# Designing a Minibinder Against a NERD Domain: Worked Trials

The target is the NERD domain-containing protein from Actinoplanes.

Target sequence: MPDSRGRWRPFRREATKVRELPSLGPAWHIVDWTPPRDFDEPIADRFLAIGPGGVFSVLVVAHGRTRVLLAGDVIQSEGKRYTYVHEARRSAQEVSRQFSTVIGHNVPVTAVLVLDGDGVISVHGLPKDCLVATGPELDRLLLATGARISAGTAGKLARAARWLPRPGVPPS

Starting binder sequence: SSDDKEKEKLIKKLAKAFDKFLSSPDKDGKFSKEAKKKAKKEVKKFLKFLKKKNKAIVFRFGGQKFFNAILIALNLYKFYPKFF

Here is the predicted structure of the unmutated complex.
């Protein structure tokens, strides 16, 4: 159950393992995107996955054993509505803007929301402009998106990510 | 009902075909053409069923294996139409 300040129970320790992505090869790069002061407990991780499929901004929401309803852009659990789909899209848009500034041309970024947990997920419809996955299958989803950029381009983008401002961190 | 039985059959076939497709990449990351073709066929059958019955069909996924394969198939259909 959520405490008086939060939405869901504290995330499982295993939620941080979502970024391990065992089916992805060396052409894929994982870039940490978690701000230093993350106060949103159900958000267990934030990272970029950059590879032949492109740039993916991943938001991991740990729902534990809690039952989750996904209906379009709305996530509902225990009678409460959550905006994580919108949060994932906003994060991807921000990453795209920052990449585009540093690179000097448009860099598309795909929003990904991961619902990680053992609870039942009921899907009534998928959101617009946001991929939805579970933790264990994220790597297979990313692999299945195909190839849109070369491994060399993915490597350059991953290195450029070092220059991007992190959420909640003032630019230097 | 007979619609529920058909839905369950289509879900099982889709999940099996898509799981096989997702498990098919060779050492170069290349998916099997045959597994991809079979997965595309099952996705199209399932989507045709949904269109006939109602676009707002609620899914309750049984078992993590079937849920993940179906969710991936729906993502690919919605966001990567060139896959199909």
């Amino acid at each position: 159950m959520p405490d008086s300040r939060g939405r869901w129970r504290p995330f499982r320790r295993e939620a941080t393992k979502v970024r391990e992505l065992p089916s992805l090869g060396p052409a894929w790069h994982i870039v940490d995107w978690t701000p230093p002061r993350d106060f949103d407990e159900p958000i267990a991780d934030r990272f970029l996955a950059i590879g032949p499929g492109g740039v993916f901004s991943v938001l991991v929401v740990a729902h534990g054993r809690t039952r989750v309803l996904l209906a379009g852009d709305v996530i509902q659990s225990e009678g409460k509505r959550y905006t994580y789909v919108h949060e994932a899209r906003r994060s991807a848009q921000e990453v795209s803007r920052q990449f585009s500034t540093v690179i000097g041309h448009n860099v598309p970024v795909t929003a990904v929301l991961v619902l990680d947990g053992d609870g039942v997920i009921s899907v009534h419809g998928l959101p617009k402009d946001c991929l939805v996955a579970t933790g264990p299958e994220l790597d297979r989803l990313l692999l299945a998106t195909g190839a849109r950029i070369s491994a060399g381009t993915a490597g350059k983008l991953a290195r450029a990510a070092r220059w991007l401002p992190r959420p909640g961190v003032p630019p230097s | 009902s007979s619609d529920d039985k058909e839905k369950e059959k289509l879900i099982k076939k889709l999940a099996k075909a898509f799981d096989k497709f997702l498990s098919s990449p060779d050492k170069d990351g290349k998916f099997s053409k045959e597994a991809k073709k079979k997965a595309k066929k099952e996705v199209k059958k399932f989507l045709k069923f949904l269109k006939k019955k109602n676009k707002a069909i609620v899914f309750r996924f049984g078992g993590q294996k079937f849920f993940n394969a179906i969710l991936i198939a729906l993502n690919l259909y919605k966001f990567y139409p060139k896959f199909f």

No experiment stands behind these notes: the structures and the effects on binding are all computed predictions.

## Trial 1: L76F

Leu76 sits on the binder's third helix, where its side chain rests against the target's Ala144 and Thr145. The substitution L76F replaces a branched, nonpolar side chain with a flat aromatic ring, also nonpolar but larger.

The modelled interaction gets weaker, so the working design keeps Leu76. With phenylalanine the model does not settle on a trustworthy placement of the binder, so there are no new contacts to read. One plausible inference is that the ring is too bulky for the space beside Ala144.

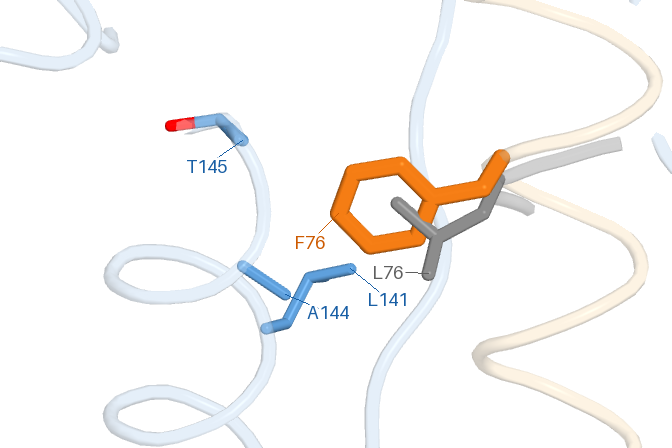
Close-up of L76F, with the old side chain in gray, the new one in orange and the target's Leu141, Ala144 and Thr145 in blue. In every panel, a dashed line is a polar contact in that particular model; a bond that most other predictions lack is treated as absent in the text.

## Trial 2: L76Y

The same position is tested again, still from the starting sequence. L76Y also brings in an aromatic ring, this time with a hydroxyl group at its tip, in place of the leucine that touches the target's Ala144 and Thr145.

The predicted effect is negative, and Leu76 stays. Once more the binder's placement is too uncertain to interpret contact by contact. The result fits the same tentative reading as before: a large ring suits this spot less well than leucine, and a polar group on it brings no rescue.

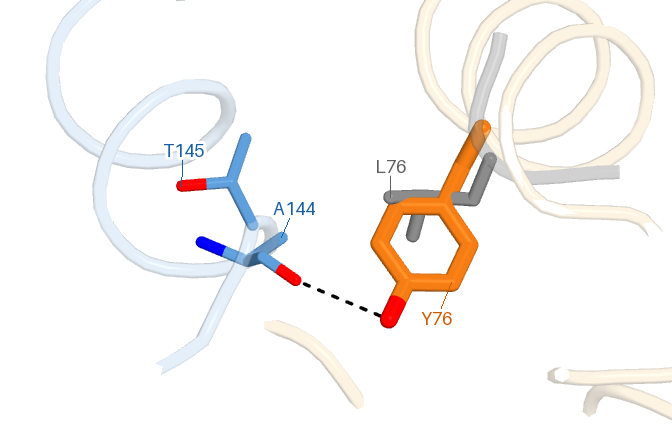
Close-up of L76Y beside the target's Ala144 and Thr145.

## Trial 3: F79Y

Phe79 lies near the end of the third helix and covers a run of target residues: Lys128, Asp129, Cys130 and Leu131. F79Y keeps the aromatic ring and adds a hydroxyl group.

The computed binding is essentially unchanged, and the working design retains Phe79. Tyr79 still rests against the target's Asp129 and Leu131 but no longer reaches Lys128 or Cys130. The preserved ring probably accounts for the small difference, since it can still cover Leu131.

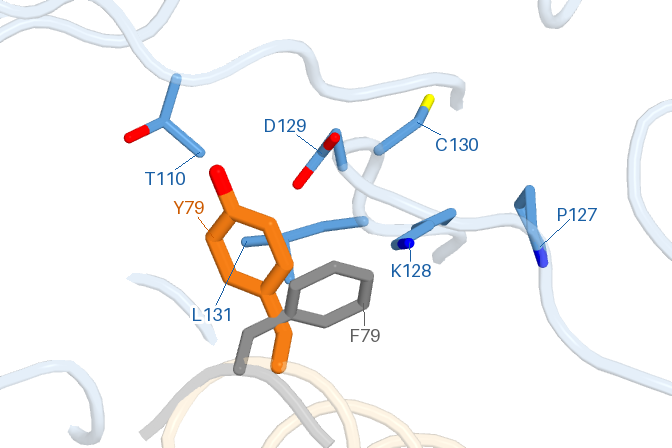
Close-up of F79Y with the target's Thr110, Pro127, Lys128, Asp129, Cys130 and Leu131.

## Trial 4: F61P

Phe61 is in the loop just after the binder's strand, and it makes only slight contact with the target's Ile121. F61P exchanges this large aromatic side chain for a compact, rigid proline.

The substitution is computed to be favorable, and Pro61 joins the working design. It now touches the target's Asp118. Nearby, the backbones of Ile57 and Phe59 form hydrogen bonds with the backbones of the target's Val123 and Ile121. There are losses too: Val58 leaves His124, and Phe67 leaves Ile121 and Thr134. Proline's restricted backbone may help hold the neighboring strand in a shape that pairs with the target.

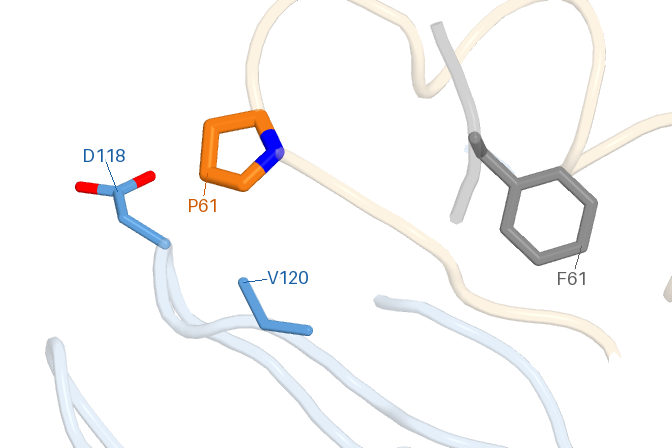
Close-up of F61P, with the old binder laid onto the new pose, near the target's Asp118 and Val120.

## Trial 5: P25I, N75S and F79W

Three substitutions arrive together. Pro25, in the loop after the first helix, has no steady contact with the target. Asn75, on the third helix, rests against the target's Leu131 and Leu141, and its side chain hydrogen-bonds to the backbone of Val132. Phe79 now lies against Thr110, Asp129 and Leu131.

The modelled interaction gets stronger, and all three substitutions are carried forward. Ile25 reaches the target's Leu143. Ser75 keeps the hydrogen bond to Val132 and touches that residue, while giving up the two leucines. Trp79 holds the contacts of Phe79 and adds Lys128. Elsewhere, Phe31 gains Ala144 and Gly146, whereas Leu76 and Tyr80 lose Thr145. Added nonpolar and aromatic surface is a likely contributor, but the trial cannot say which substitution matters most.

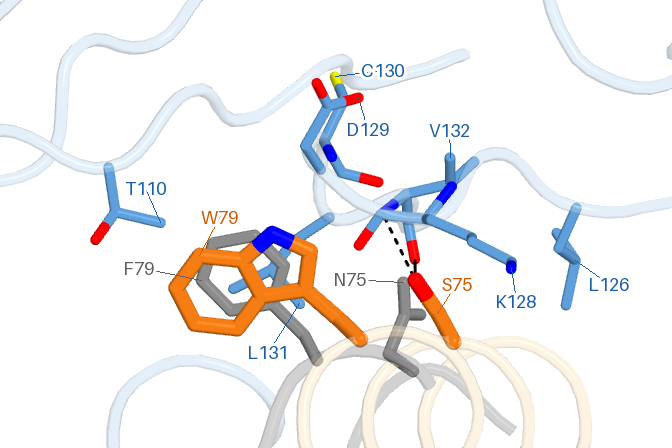
Close-up of F79W and N75S with the target's Thr110, Leu126, Lys128, Asp129, Cys130, Leu131 and Val132.

## Trial 6: I57L, K78Q and Y80H

Ile57, on the strand, pairs through its backbone with the target's Val123. Lys78, on the third helix, lies against Leu126 and Lys128. Tyr80, just beyond that helix, touches Arg148. I57L is a change of shape alone, K78Q removes a positive charge, and Y80H swaps one ring for a smaller, more polar one.

The predicted gain is large, and all three substitutions enter the working design. Leu57 keeps its backbone hydrogen bond, Gln78 stays on Leu126 but leaves Lys128, and His80 has no steady contact. Val58 picks up the target's Ser122, while Phe59 moves from Val123 to Ile121 and Thr134. Removing the positive charge of Lys78 from beside the target's Lys128 may ease a repulsion, though the three effects cannot be separated.

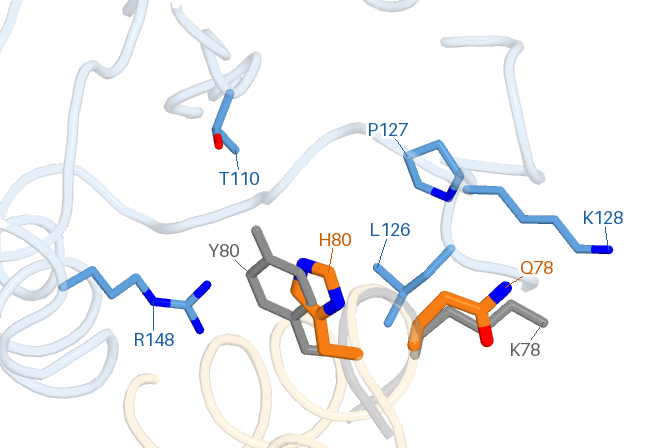
Close-up of K78Q and Y80H with the target's Thr110, Leu126, Pro127, Lys128 and Arg148.

## Trial 7: L22E, A56P and I72L

Leu22, on the first helix, rests against the target's Arg140 and Ala144. Ala56, just before the strand, touches His124. Ile72, on the third helix, covers Ala133, Glu137, Arg140 and Leu141. L22E introduces a negative charge, A56P a rigid residue, and I72L a differently branched side chain.

Taken together, the changes leave the predicted binding about where it was, and none is adopted. Glu22 forms a salt bridge with Arg140, while Pro56 and Leu72 keep the contacts of their predecessors. The backbone of Gly29 and the side chain of Lys30 gain hydrogen bonds to the backbone of Ala147, but Ile25 loses Leu143, Arg60 loses Val120 and Asn68 loses its hydrogen bond to Thr134. The new salt bridge may add little because the binder's Asp19 already pairs with Arg140.

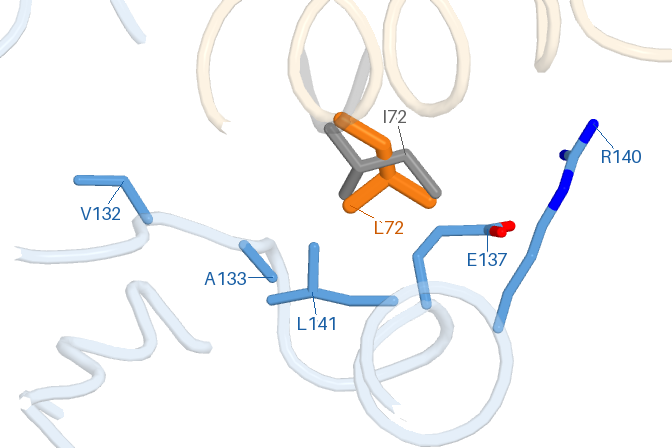
Close-up of I72L with the target's Val132, Ala133, Glu137, Arg140 and Leu141.

## Trial 8: L22E, L50I and I72L

L22E and I72L return, again replacing residues that touch the target's Arg140 and its surroundings. The third substitution, L50I, is on the second helix, where Leu50 has no steady contact with the target.

This combination is computed to be strongly unfavorable, and the working design stays as it was. Glu22 again forms the salt bridge with Arg140 but loses Ala144. Leu72 no longer touches Ala133, Phe31 leaves Ala144, and Asn68 loses its hydrogen bond to Thr134. L50I might disturb the binder's own packing, but the contacts do not show this, and the substitutions are not tested separately.

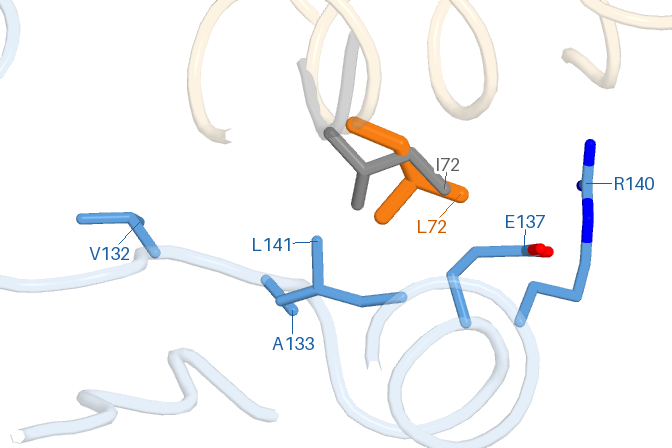
Close-up of I72L, in this second combination, with the target's Val132, Ala133, Glu137, Arg140 and Leu141.

## Trial 9: L22I, F31I and L57R

Leu22 touches the target's Arg140 and Ala144, Phe31 in the following loop covers Ala144 and Gly146, and Leu57 pairs through its backbone with Val123. L22I is a subtle change of branching, F31I removes an aromatic ring, and L57R puts a long, charged side chain on the strand.

The modelled interaction gets much weaker, and all three are set aside. Ile22 keeps both contacts, but Ile31 retains only Gly146, and Arg57 loses its backbone hydrogen bond, just grazing Val123 and His124. A positive charge next to nonpolar Val123 is a poor match and may contribute, although the trial does not isolate it.

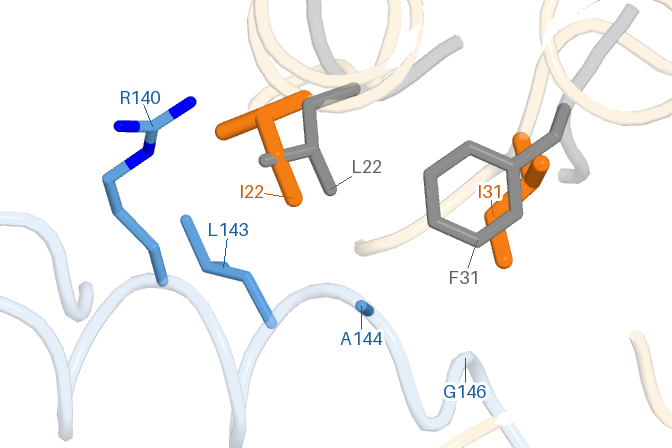
Close-up of L22I and F31I with the target's Arg140, Leu143, Ala144 and Gly146.

## Trial 10: V58L, R60Q and L71M

Val58, on the strand, touches the target's Ser122. Arg60, in the loop after it, lies along Val120. Leu71, on the third helix, covers Val132 and Ala133. V58L adds bulk, R60Q removes a charge, and L71M substitutes a longer, more flexible nonpolar chain.

The predicted effect is strongly negative, and the working design is unchanged. Leu58 actually gains Val120, and Gln60 makes a side-chain hydrogen bond to the backbone of Asp118 in place of its contact with Val120. Met71 trades Ala133 for Val123. Asn68 and Ile72 also lose contacts, with Thr134 and Ala133 respectively. These modest shifts do not fully explain so large a drop.

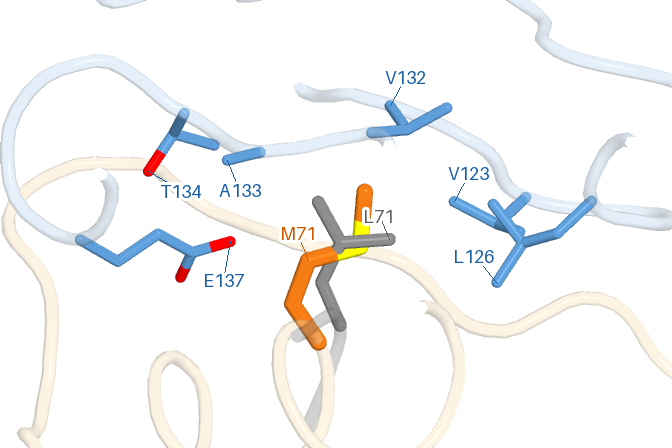
Close-up of L71M with the target's Val123, Leu126, Val132, Ala133, Thr134 and Glu137.

## Trial 11: L71F

Leu71 is now changed alone. L71F replaces the side chain that covers the target's Val132 and Ala133 with an aromatic ring.

The computed binding barely moves, and Leu71 remains. Phe71 keeps both contacts and adds the target's Leu70, Val123 and Thr134, while Asn68 gives up its contact with Thr134. The ring is nonpolar, like the surface it meets, which probably explains why it is tolerated; the wider contact brings no clear predicted gain.

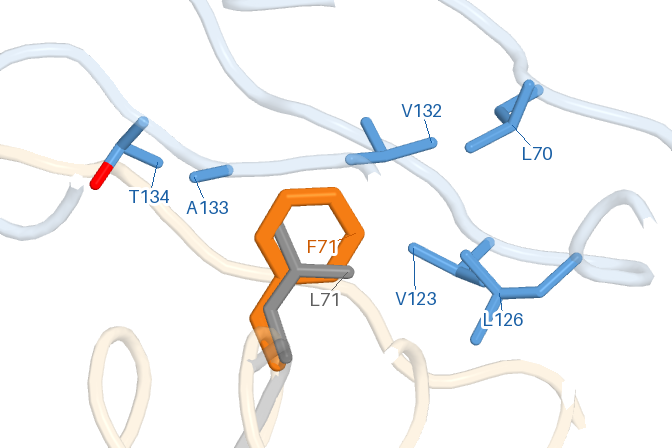
Close-up of L71F with the target's Leu70, Val123, Leu126, Val132, Ala133 and Thr134.

## Trial 12: L57M, F59M and Q78Y

Leu57 and Phe59 both pair through their backbones with the target, at Val123 and Ile121, and the ring of Phe59 also covers Ile121 and Thr134. Gln78 rests against Leu126. L57M and F59M bring in flexible nonpolar chains, and Q78Y an aromatic ring.

The modelled interaction weakens greatly, and none of the three is kept. Both backbone hydrogen bonds survive, Met57 adds contact with Val123, and Tyr78 stays on Leu126. Met59, however, loses Thr134, as does Pro61, and Leu71 leaves Val132. Without its ring, position 59 may cover the target less well, but the other two substitutions could share the blame.

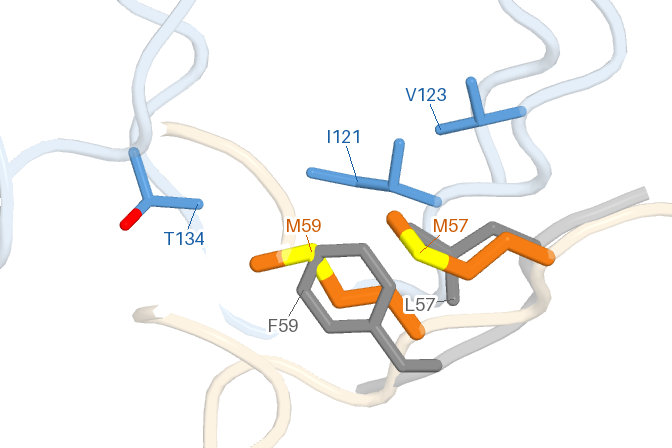
Close-up of F59M and L57M with the target's Ile121, Val123 and Thr134.

## Trial 13: A56P

A56P, seen earlier in company, is now tried alone. Ala56 precedes the strand and touches the target's His124.

By itself the substitution is computed to be highly unfavorable, and Ala56 stays. Pro56 still touches His124, but Val58 loses Ser122, Phe31 loses Ala144, and Phe59 shifts from Ile121 to Val123. The contacts do not reveal why the penalty is large here when the same substitution, combined with L22E and I72L, makes little difference.

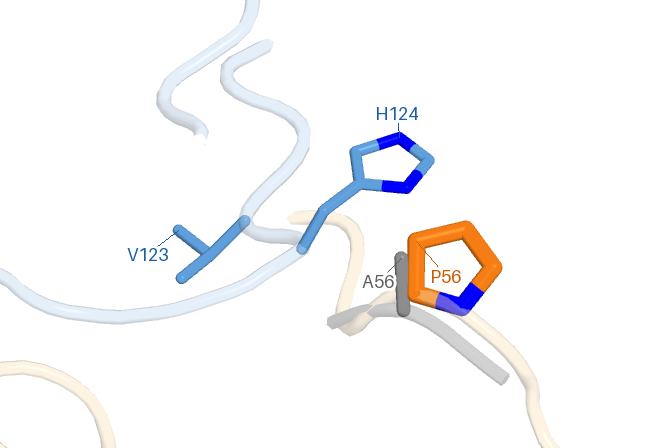
Close-up of A56P with the target's Val123 and His124.

## Trial 14: L76V

Position 76 comes up again, this time with a smaller side chain. In the working design Leu76 rests against the target's Leu141, and L76V shortens it while keeping it nonpolar.

The predicted binding falls sharply, so leucine is retained. Val76 only skims Leu131, Leu141 and Ala144. Phe31 loses Ala144 and Gly146, and Phe59 exchanges Thr134 for Val123. Valine is probably too short to fill the space that leucine occupies.

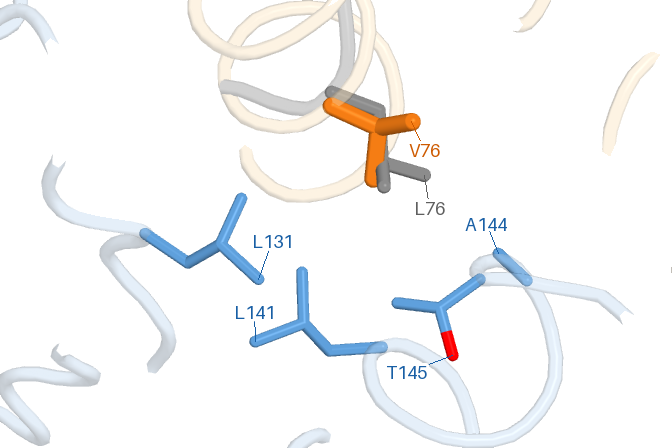
Close-up of L76V with the target's Leu131, Leu141, Ala144 and Thr145.

## Trial 15: V58T, R60D and I72L

Val58 touches the target's Ser122, Arg60 lies along Val120, and Ile72 covers Ala133, Glu137, Arg140 and Leu141. V58T makes the strand residue more polar, R60D reverses a charge, and I72L returns in new company.

The set is predicted to be far worse, and the working design does not change. Thr58 keeps Ser122, but Asp60 loses Val120 and comes only marginally near Asp118, while Leu72 retains just Arg140 and Leu141. Placing a negative charge near the target's own Asp118 may be part of the problem, though the trial cannot single it out.

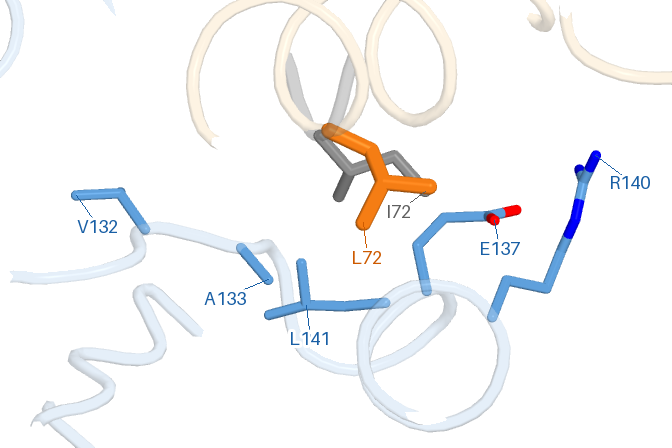
Close-up of I72L, combined with V58T and R60D, with the target's Val132, Ala133, Glu137, Arg140 and Leu141.

## Trial 16: K55L, R60K and S75N

Lys55, in the loop before the strand, has no steady contact with the target. Arg60 lies along Val120, and the side chain of Ser75 hydrogen-bonds to the backbone of Val132. K55L removes a charge, R60K keeps one on a different side chain, and S75N restores the starting residue.

The predicted effect is strongly negative, and all three are dropped. Asn75 preserves the hydrogen bond and the contact with Val132, but Lys60 loses Val120 and makes only slight contact with Asp118. Asn68 loses both its hydrogen bond to and its contact with Thr134, and Leu71 leaves Val132. The contacts do not show which substitution sets off these losses.

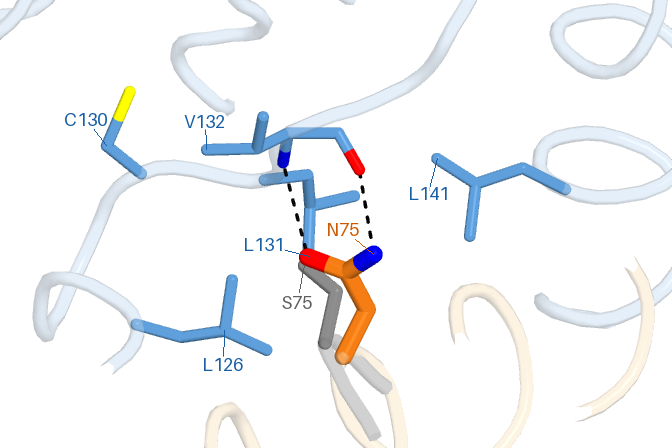
Close-up of S75N with the target's Leu126, Cys130, Leu131, Val132 and Leu141.

## The Best Design and What This Target Wants

The best design overall is the working design formed in Trial 6. It carries P25I, I57L, F61P, N75S, K78Q, F79W and Y80H, and is predicted to bind far better than the starting sequence.

Final binder sequence: SSDDKEKEKLIKKLAKAFDKFLSSIDKDGKFSKEAKKKAKKEVKKFLKFLKKKNKALVFRPGGQKFFNAILIALSLYQWHPKFF

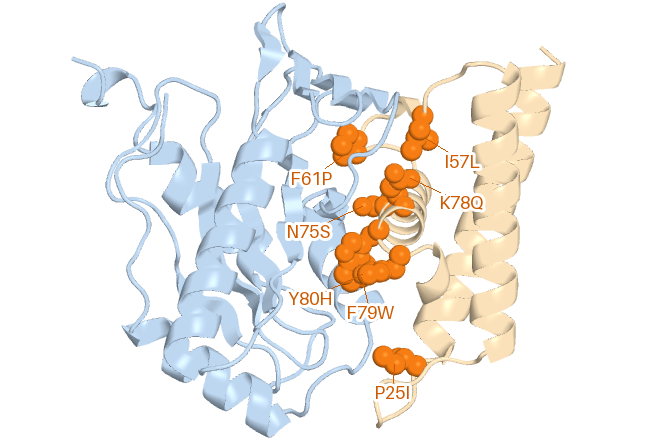
The whole final complex, with the target in pale blue, the binder in pale orange and the side chains that differ from the start as orange spheres.

The predictions favor a binder that meets this target with a nonpolar helix face and a paired strand. On the third helix, position 76 gives the clearest lesson: leucine is preferred, since phenylalanine, tyrosine and valine each do worse alone. Position 71 needs a nonpolar side chain and accepts phenylalanine as well as leucine. Position 79 suits an aromatic ring; tyrosine matches phenylalanine, and tryptophan appears in a combination that improves. Serine at 75 and glutamine at 78 also belong to improving sets, but their separate contributions are unknown.

On the strand, residues 57 and 59 pair through their backbones with the target's Val123 and Ile121. Leucine at 57 and phenylalanine at 59 are the safer choices, as the sets containing arginine or methionine there fare badly. Proline at 61 helps by itself, whereas proline at 56 is harmful alone, so rigidity pays only in the right place.

Near the target's Arg140, Asp19 already supplies a salt bridge, and a second acid at 22 brings no predicted gain. Arginine at 60 is worth keeping, if cautiously, because glutamine, aspartate and lysine all appear only in failing combinations. What to avoid, then, is a wrongly sized side chain at 76 and, with less certainty, a charge at 57 or the loss of the ring at 59.